Designing a nanobody against the taurine transporter ATP-binding subunit

The target is the taurine transporter ATP-binding subunit from Pseudomonadota: MLRVQNASVFFPGRDGGVIHALDRASLDIDANSIVVALGASGCGKSTLLNAIAGFLPLSEGSITLDGRPVERPGADRGVVFQKDTLLPWKSVLDNVALGLDFAGLPLRDRRDRAMDLLRLVGLEGFAKAAPHELSGGMRQRVGIARALATDPKILLMDEPFGALDSLTREQMQELLVDVWARTGKRIFFITHSIEEALFLGTTLVVMSPRPGRIVARFDLDFVRRFAAERDVRAILSDPEFGDLHNRIRDLVHRPHHATAHRGETLQ

The starting nanobody, numbered sequentially like the target, is: EVQLVESGGGLVQPGRSLTLSCAASGFTISADDNGWYRQAPGKQRELVAAIDGGGTKYADSVKGRFTISRDNAKNSIYLQMNSLRPEDTALYYCAAADRAPAYRLYWGQGTQVTVSS

Predicted structure:
């Protein structure tokens, strides 16, 4: 269980005041769940992700992973960013193997395990390639494999498909569902796309800016239906999908007059 | 903010030595891939030397002439360049990657090394 309890983050403002980037956010991320955070720029989604990763200290509240405080970056939380961070002089295989350095394994054993991860993301044939020889979607696949190499308890994904064209994005979303179904990892996923959030999330949280707050919550099952039946058309044509899209679009674009405690649960 | 600042470049005659240094701020150099890279005009950036938990690595063209070292107390990495040749002429960059989970790669601005008579 990753548990965020009343997490707040303050930054110094330009005039000596305080920017309240995150205000008493609370969120639980269980095994076999994809929690998607949706909101406009400045709503605190990236602040929340960076706090969970341990890159950013909380001003108030707590974050725990299996009862242990999260205070610094660690291998038990894997991170995938929108802009890949692959080392350009290392092969695809050796980039993935970086996640295995901490285990003290001989290089051969690290490479064998890295090859299994490349098979998981469908890139075993590209093990010797350099990152510049890959498409953007393929580089993101390598990033996912490298993030999994530490055997993390949770995968944190910051708009990981945001720079990809629509066809490639769809393929990457399906890959992510496959990886999730096969590994059972907890996933925290950030997006500004309502359709992506509805398709991928087992839970969707909507965040509002200034201060960054969770203002709504939806429990969803579209990703579980897709994992089981592999029928994208049935999901996208479901009237509930369209109805939720419209409701969430209205919520995201509405001036926020209500407190963050007014959440909605959908079944 | 993370900064890597290189120094120690310059114009030197063939056969001479230089020591490059790279000071990090906003980031602790203790991690796996830290190193020196170079880019000659019209060429791709290439690894010169790297240091990680498994030891040191060198490009074949510099083995036996260049030595990378790290001083964790000064948060710095160094490149000792001996027996310099004209083909070592390049802009030399310091790079550091933070550890899992981010693997963020940071680059300095570069320091010019020119080897000529």
């Amino acid at each position: 269980m990753l548990r965020v309890q009343n997490a707040s983050v303050f930054f110094p403002g330009r005039d000596g005041g305080v920017i309240h980037a995150l205000d008493r956010a609370s969120l639980d991320i269980d095994a076999n769940s994809i929690v998607v955070a949706l909101g406009a720029s400045g709503c605190g989604k990236s602040t929340l992700l960076n706090a969970i990763a341990g890159f950013l200290p909380l001003s108030e509240g707590s974050i725990t992973l299996d009862g242990r405080p999260v205070e610094r970056p660690g291998a038990d939380r894997g991170v995938v960013f929108q802009k890949d961070t692959l080392l350009p002089w290392k092969s695809v295989l050796d980039n993935v193997a970086l996640g295995l350095d901490f285990a003290g394994l001989p290089l051969r054993d690290r490479r064998d395990r890295a090859m299994d991860l490349l098979r998981l993301v469908g890139l075993e044939g590209f093990a010797k390639a350099a990152p510049h020889e890959l498409s953007g979607g393929m580089r993101q696949r390598v990033g996912i494999a490298r993030a999994l190499a530490t055997d993390p308890k949770i995968l944190l994904m910051d708009e990981p498909f945001g720079a990809l064209d629509s066809l490639t994005r769809e393929q990457m979303q399906e890959l992510l569902v496959d990886v999730w179904a096969r590994t059972g990892k907890r996933i925290f996923f950030i997006t500004h796309s309502i359709e992506e959030a509805l398709f991928l999330g087992t839970t969707l949280v909507v965040m509002s800016p200034r201060p960054g707050r969770i203002v709504a919550r939806f429990d969803l099952d579209f990703v579980r239906r897709f994992a089981a039946e592999r029928d994208v058309r049935a999901i996208l044509s479901d009237p509930e999908f369209g109805d939720l899209h419209n409701r969430i679009r209205d919520l995201v674009h509405r001036p926020h007059h209500a407190t963050a405690h007014r959440g909605e649960t959908l079944q | 903010e993370v900064q890597l600042v290189e120094s120690g470049g310059g114009l030197v005659q063939p056969g001479r030595s230089l020591t490059l240094s790279c000071a990090a701020s906003g980031f602790t150099i203790s991690a796996d891939d830290n190193g020196w890279y170079r880019q000659a005009p019209g060429k791709q950036r290439e690894l010169v030397a790297a240091i990680d938990g498994g030891g040191t690595k060198y490009a074949d063209s510099v083995k036996g002439r260049f030595t990378i070292s790290r001083d964790n107390a000064k948060n710095s990495i160094y490149l000792q360049m001996n027996s310099l040749r004209p083909e070592d002429t390049a802009l030399y960059y310091c790079a550091a990657a933070d550890r899992a989970p981010a693997y963020r790669l940071y680059w300095g601005q570069g320091t010019q090394v020119t080897v000529s008579s």

All structures and effects described here are a model's predictions, unverified by experiment.

What would you expect P101A to do to the starting nanobody's predicted binding? Probably nothing. Proline in the binder's CDR3 loop rests against target F55, P73 and V79, whereas alanine only grazes F55 and F81. Neighboring binder A102 picks up target V79, which may compensate. The starting design remains the reference for comparison.

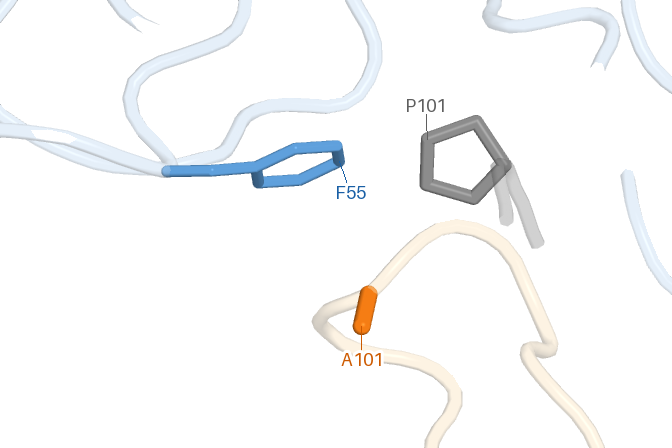
P101A near target F55, with the old binder overlaid on the new pose, the old side chain gray, the new one orange and target residues blue. Throughout, dashed lines are the polar contacts of just the one model drawn; some don't hold up in repeat predictions, and the text doesn't count them.

Can D33N/P101R out-bind the reference? Yes, it is predicted to. In CDR1, asparagine keeps aspartate's contact with target L87 and adds a hydrogen bond to target K90. Arginine retains only F55 of proline's partners, while binder D52 settles against target W89 and K90. Either replacement could be responsible, and both enter the new reference.

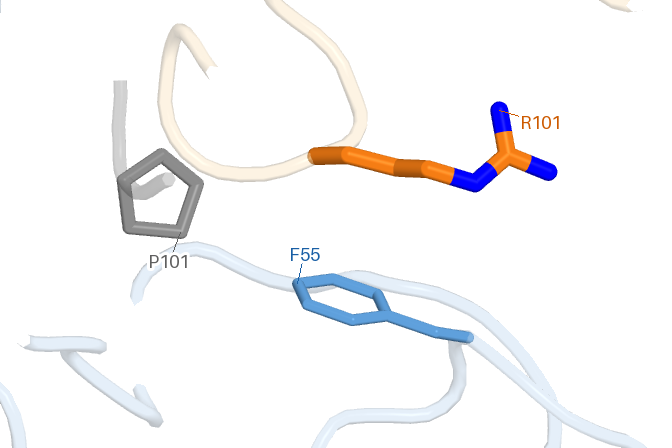
P101R beside target F55, with the old binder overlaid on the new pose.

Which word describes the predicted effect of N34I/I51V on binding? Improvement. These CDR1 and CDR2 positions only brush target W89 before and after, and binder L47 loses its contact with that ring, so the contacts do not explain the gain. Both replacements are carried forward.

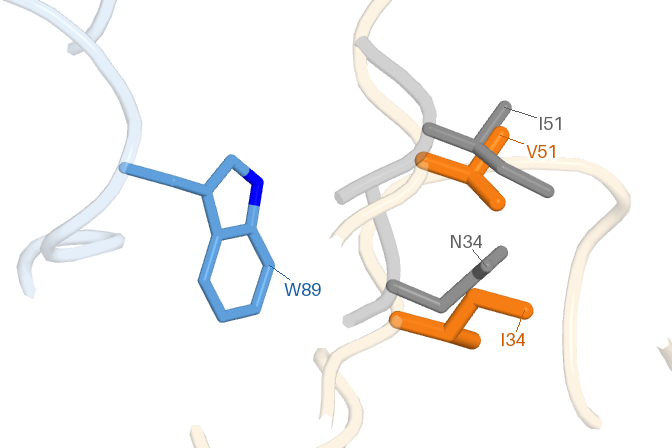
N34I/I51V near target W89.

Does I34A/A102G give the target a stronger partner than the reference? No, a weaker one is predicted. Binder position 34 stays marginal to target W89. In CDR3, glycine gains a backbone hydrogen bond to target T85 but lacks the methyl group that sits against V79 and F81. Losing that nonpolar contact may be the cost, though the two replacements are not separated.

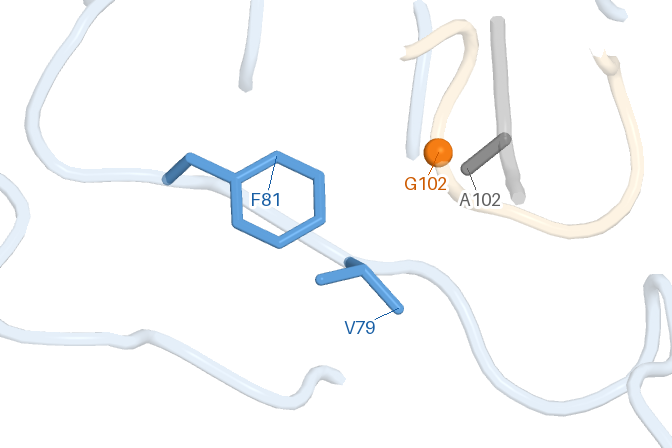
A102G beside target V79 and F81.

Should you expect D52S/R104E to boost binding? No, expect a large decline. In CDR2, serine trades aspartate's salt bridge with target K90 for a hydrogen bond and gives up contact with target W89. In CDR3, glutamate still meets target F81 but reverses arginine's charge. The lost salt bridge is a plausible cause, and the reversal may contribute.

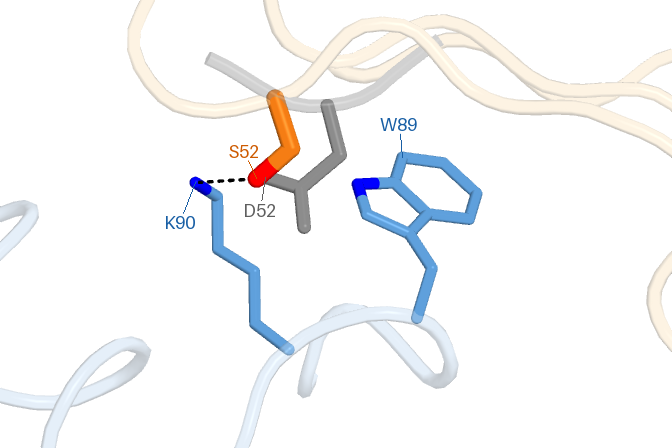
D52S beside target W89 and K90.

What is N33W/L105T likely to do to modelled binding? Probably weaken it greatly. The bulky tryptophan lies against target W89 instead of L87, and threonine in CDR3 loses leucine's contact with target T85 without finding a steady substitute. The nanobody shifts, and its framework residue Y37 leaves target P88 and W89, suggesting a poorer fit along this target loop.

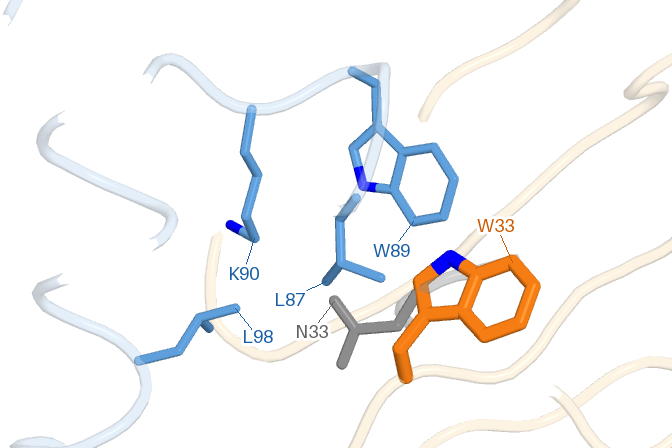
N33W among target L87, W89, K90 and L98.

Can N33V/R104W out-bind the reference? No, it is predicted to fall far short. Valine keeps the contact with target L87, and tryptophan reaches target K83 and T85 as well as F81. However, binder A95 and A97 lose target W89 and L87 respectively, and binder Y103 loses its hydrogen bond to target D101. The added bulk may gain local contact at the expense of the wider fit.

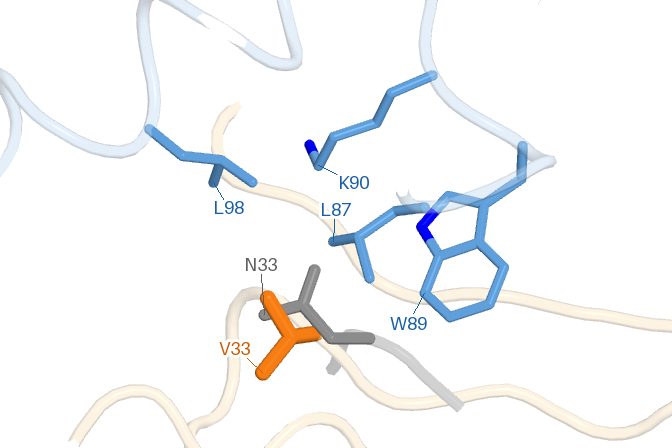
N33V among target L87, W89, K90 and L98.

What is the predicted binding consequence of R104L? Decline. Leucine preserves the contact with target F81 and adds T85, but the salt bridge between binder R99 and target D101 disappears. Every replacement tried at binder position 104 still meets F81, so arginine seems to offer something beyond that contact.

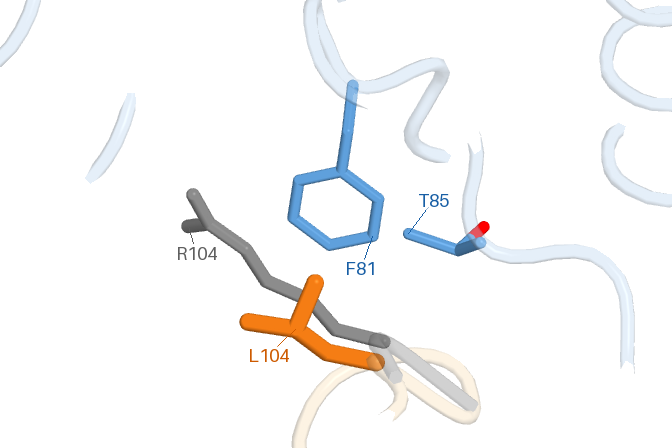
R104L beside target F81 and T85.

Would A102L/Y103S make a stronger partner for the target? No, the prediction is a far weaker one. In the reference, binder A102 fits against target V79 and F81, while binder Y103 lies on target L98 and hydrogen-bonds to D101. The new design cannot be placed reliably, so its contacts are unknown. Crowding by leucine or loss of the aromatic ring could be responsible.

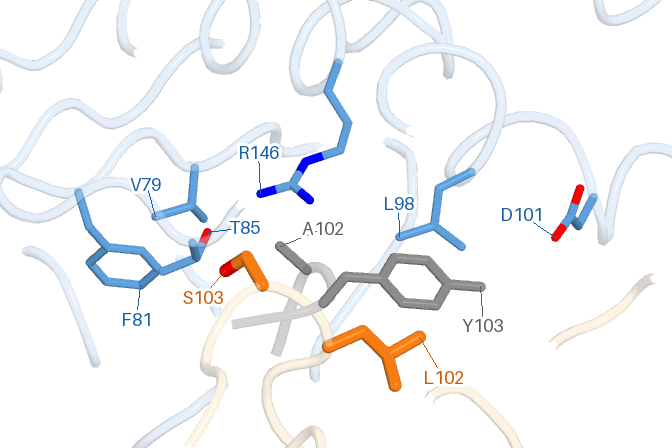
A102L/Y103S with target V79, F81, T85, L98, D101 and R146.

Is a boost in binding likely from R99L? No, expect a decline. This CDR3 arginine forms a salt bridge with target D101, whereas uncharged leucine only skims target L98. Binder Y103 also loses its hydrogen bond to D101, suggesting a cost to removing both polar partners from this acidic residue.

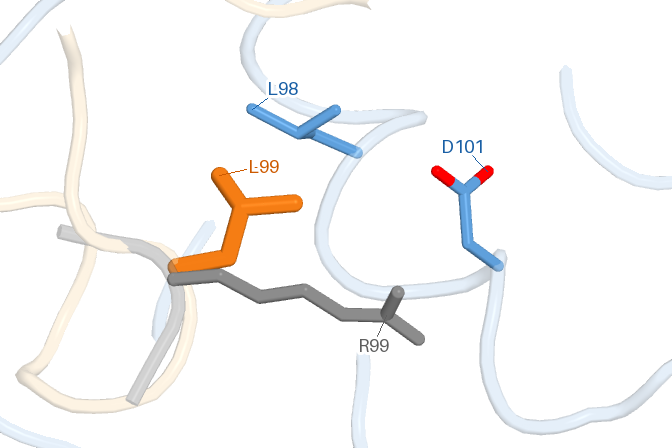
R99L near target L98 and D101.

What, if anything, would V51D/K57N do to predicted binding? Probably weaken it. Binder K57 in CDR2 hydrogen-bonds to the backbone of target W89, and binder V51 lightly touches the same residue. Neither replacement holds a steady target contact. The lost bond may matter, as may putting a charge at a previously nonpolar position.

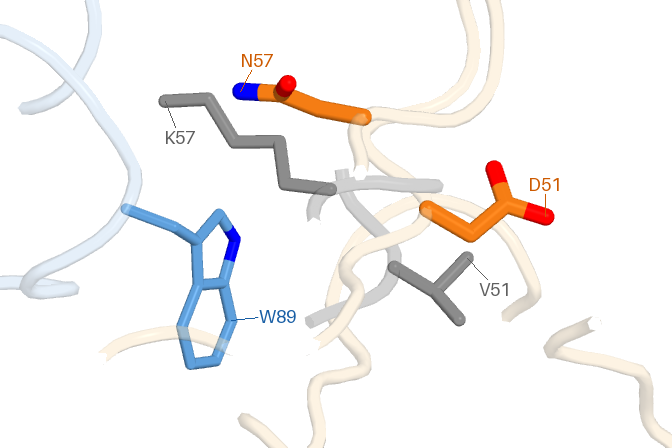
V51D/K57N near target W89.

Can A97H/R101G bind better than the reference? No, it falls far short in the prediction. In the reference's CDR3, A97 nestles against target L87 and R101 against target F55. The design has no dependable placement from which to read new contacts. Histidine may be too large, or glycine may leave the loop too flexible.

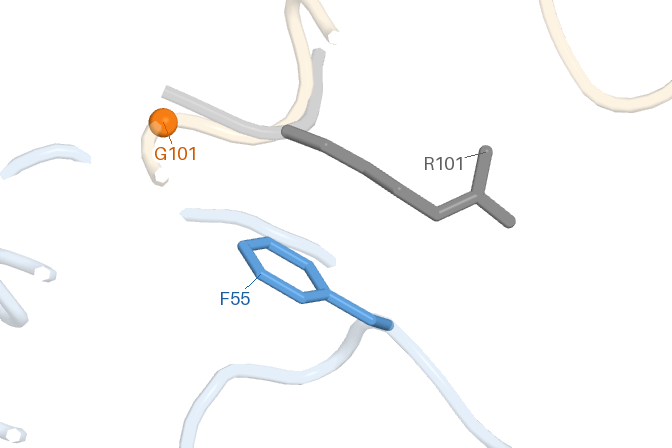
R101G near target F55, with the variant overlaid on the earlier design's pose.

Which word sums up the computed effect of R101Y on binding? Decline, and a large one. Tyrosine loses arginine's contact with target F55 and finds no stable alternative. Since alanine here also makes little contact yet is tolerated in the starting design, difficulty accommodating the rigid ring may matter more than the lost contact.

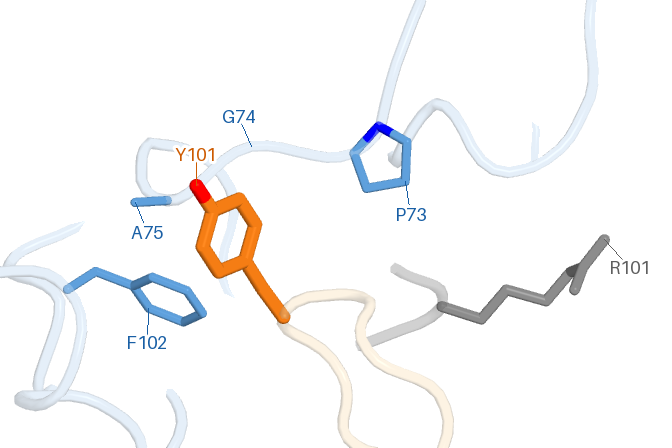
R101Y with target P73, G74, A75 and F102, the old binder overlaid on the new pose.

Does I34N offer the target a stronger partner? Yes, a stronger one is predicted. Both side chains merely graze target W89, but binder L105 gains contact with target P88, so the effect may be indirect. This design becomes the reference. It restores the original asparagine while keeping V51, which points to I51V as the useful half of N34I/I51V.

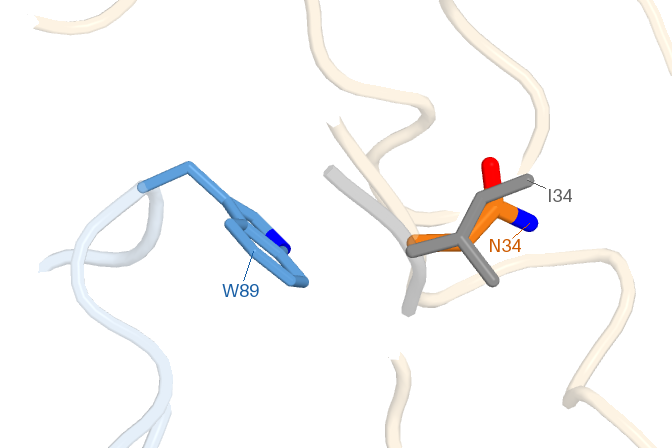
I34N near target W89.

Should you expect S30D to boost binding? Yes, a boost is predicted. Neither serine nor aspartate at this CDR1 position holds a steady contact with the target, so the contacts leave the gain unexplained. The replacement joins the reference.

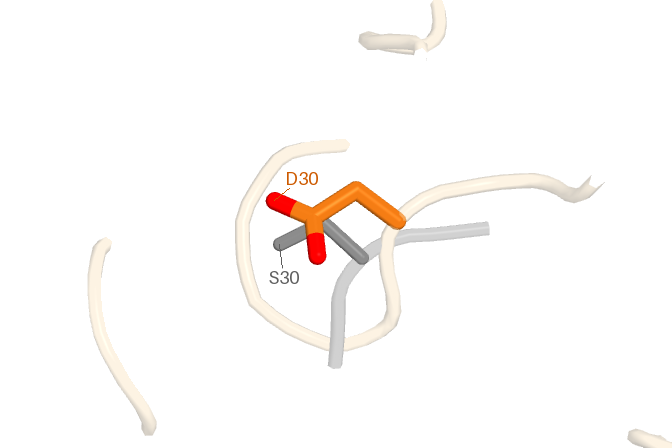
S30D, with no target residue close enough to be drawn.

What would you expect of N33D/Y103G? Probably much weaker modelled binding. Aspartate keeps target L87 and exchanges asparagine's hydrogen bonds to W89 and K90 for a salt bridge with K90. Glycine removes the ring that lies against target L98 and F102, leaving only glancing contacts with T85, L98 and R146. The missing ring is a likely cost, although the two replacements are not tested separately.

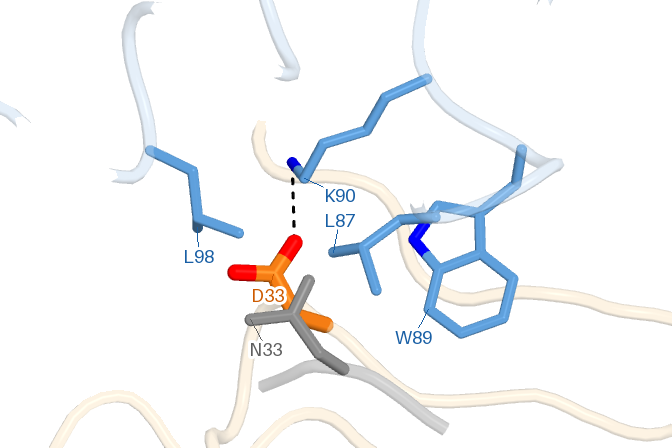
N33D among target L87, W89, K90 and L98.

The best design overall carries S30D/D33N/I51V/P101R and is predicted to bind far better than the start, with a confidently modelled interface: EVQLVESGGGLVQPGRSLTLSCAASGFTIDADNNGWYRQAPGKQRELVAAVDGGGTKYADSVKGRFTISRDNAKNSIYLQMNSLRPEDTALYYCAAADRARAYRLYWGQGTQVTVSS

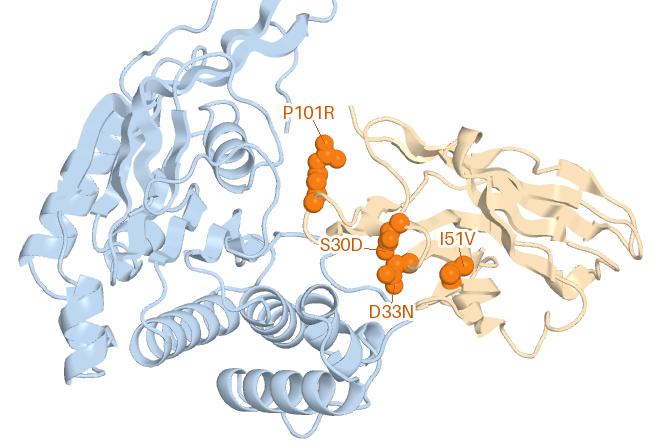
The whole final complex, with the target pale blue, the binder pale orange and side chains that differ from the start as orange spheres.

The predictions favor a binder that surrounds the target loop from L87 to K90. Binder Y37, L105 and W107 supply large nonpolar surfaces, while small alanines at 50, 95 and 97 fit against target W89 or L87. Polar groups complete the fit: binder N33 hydrogen-bonds to target W89 and K90, binder D52 pairs with the charge of K90, and binder K57 bonds to the backbone of W89.

Along CDR3, they favor R99 against target F102, R101 against F55, a small A102 against V79, an aromatic Y103 across L98 and F102, and R104 against F81. Binder D30, N34 and V51 are also preferred, despite making little or no contact.

The clearest things to avoid in the binder are leucine at 99 or 104 and tyrosine at 101. Paired replacements also caution, less directly, against adding bulk at 33, 97 or 102, shrinking 102, 103 or 105, and removing the charges at 52 or 57.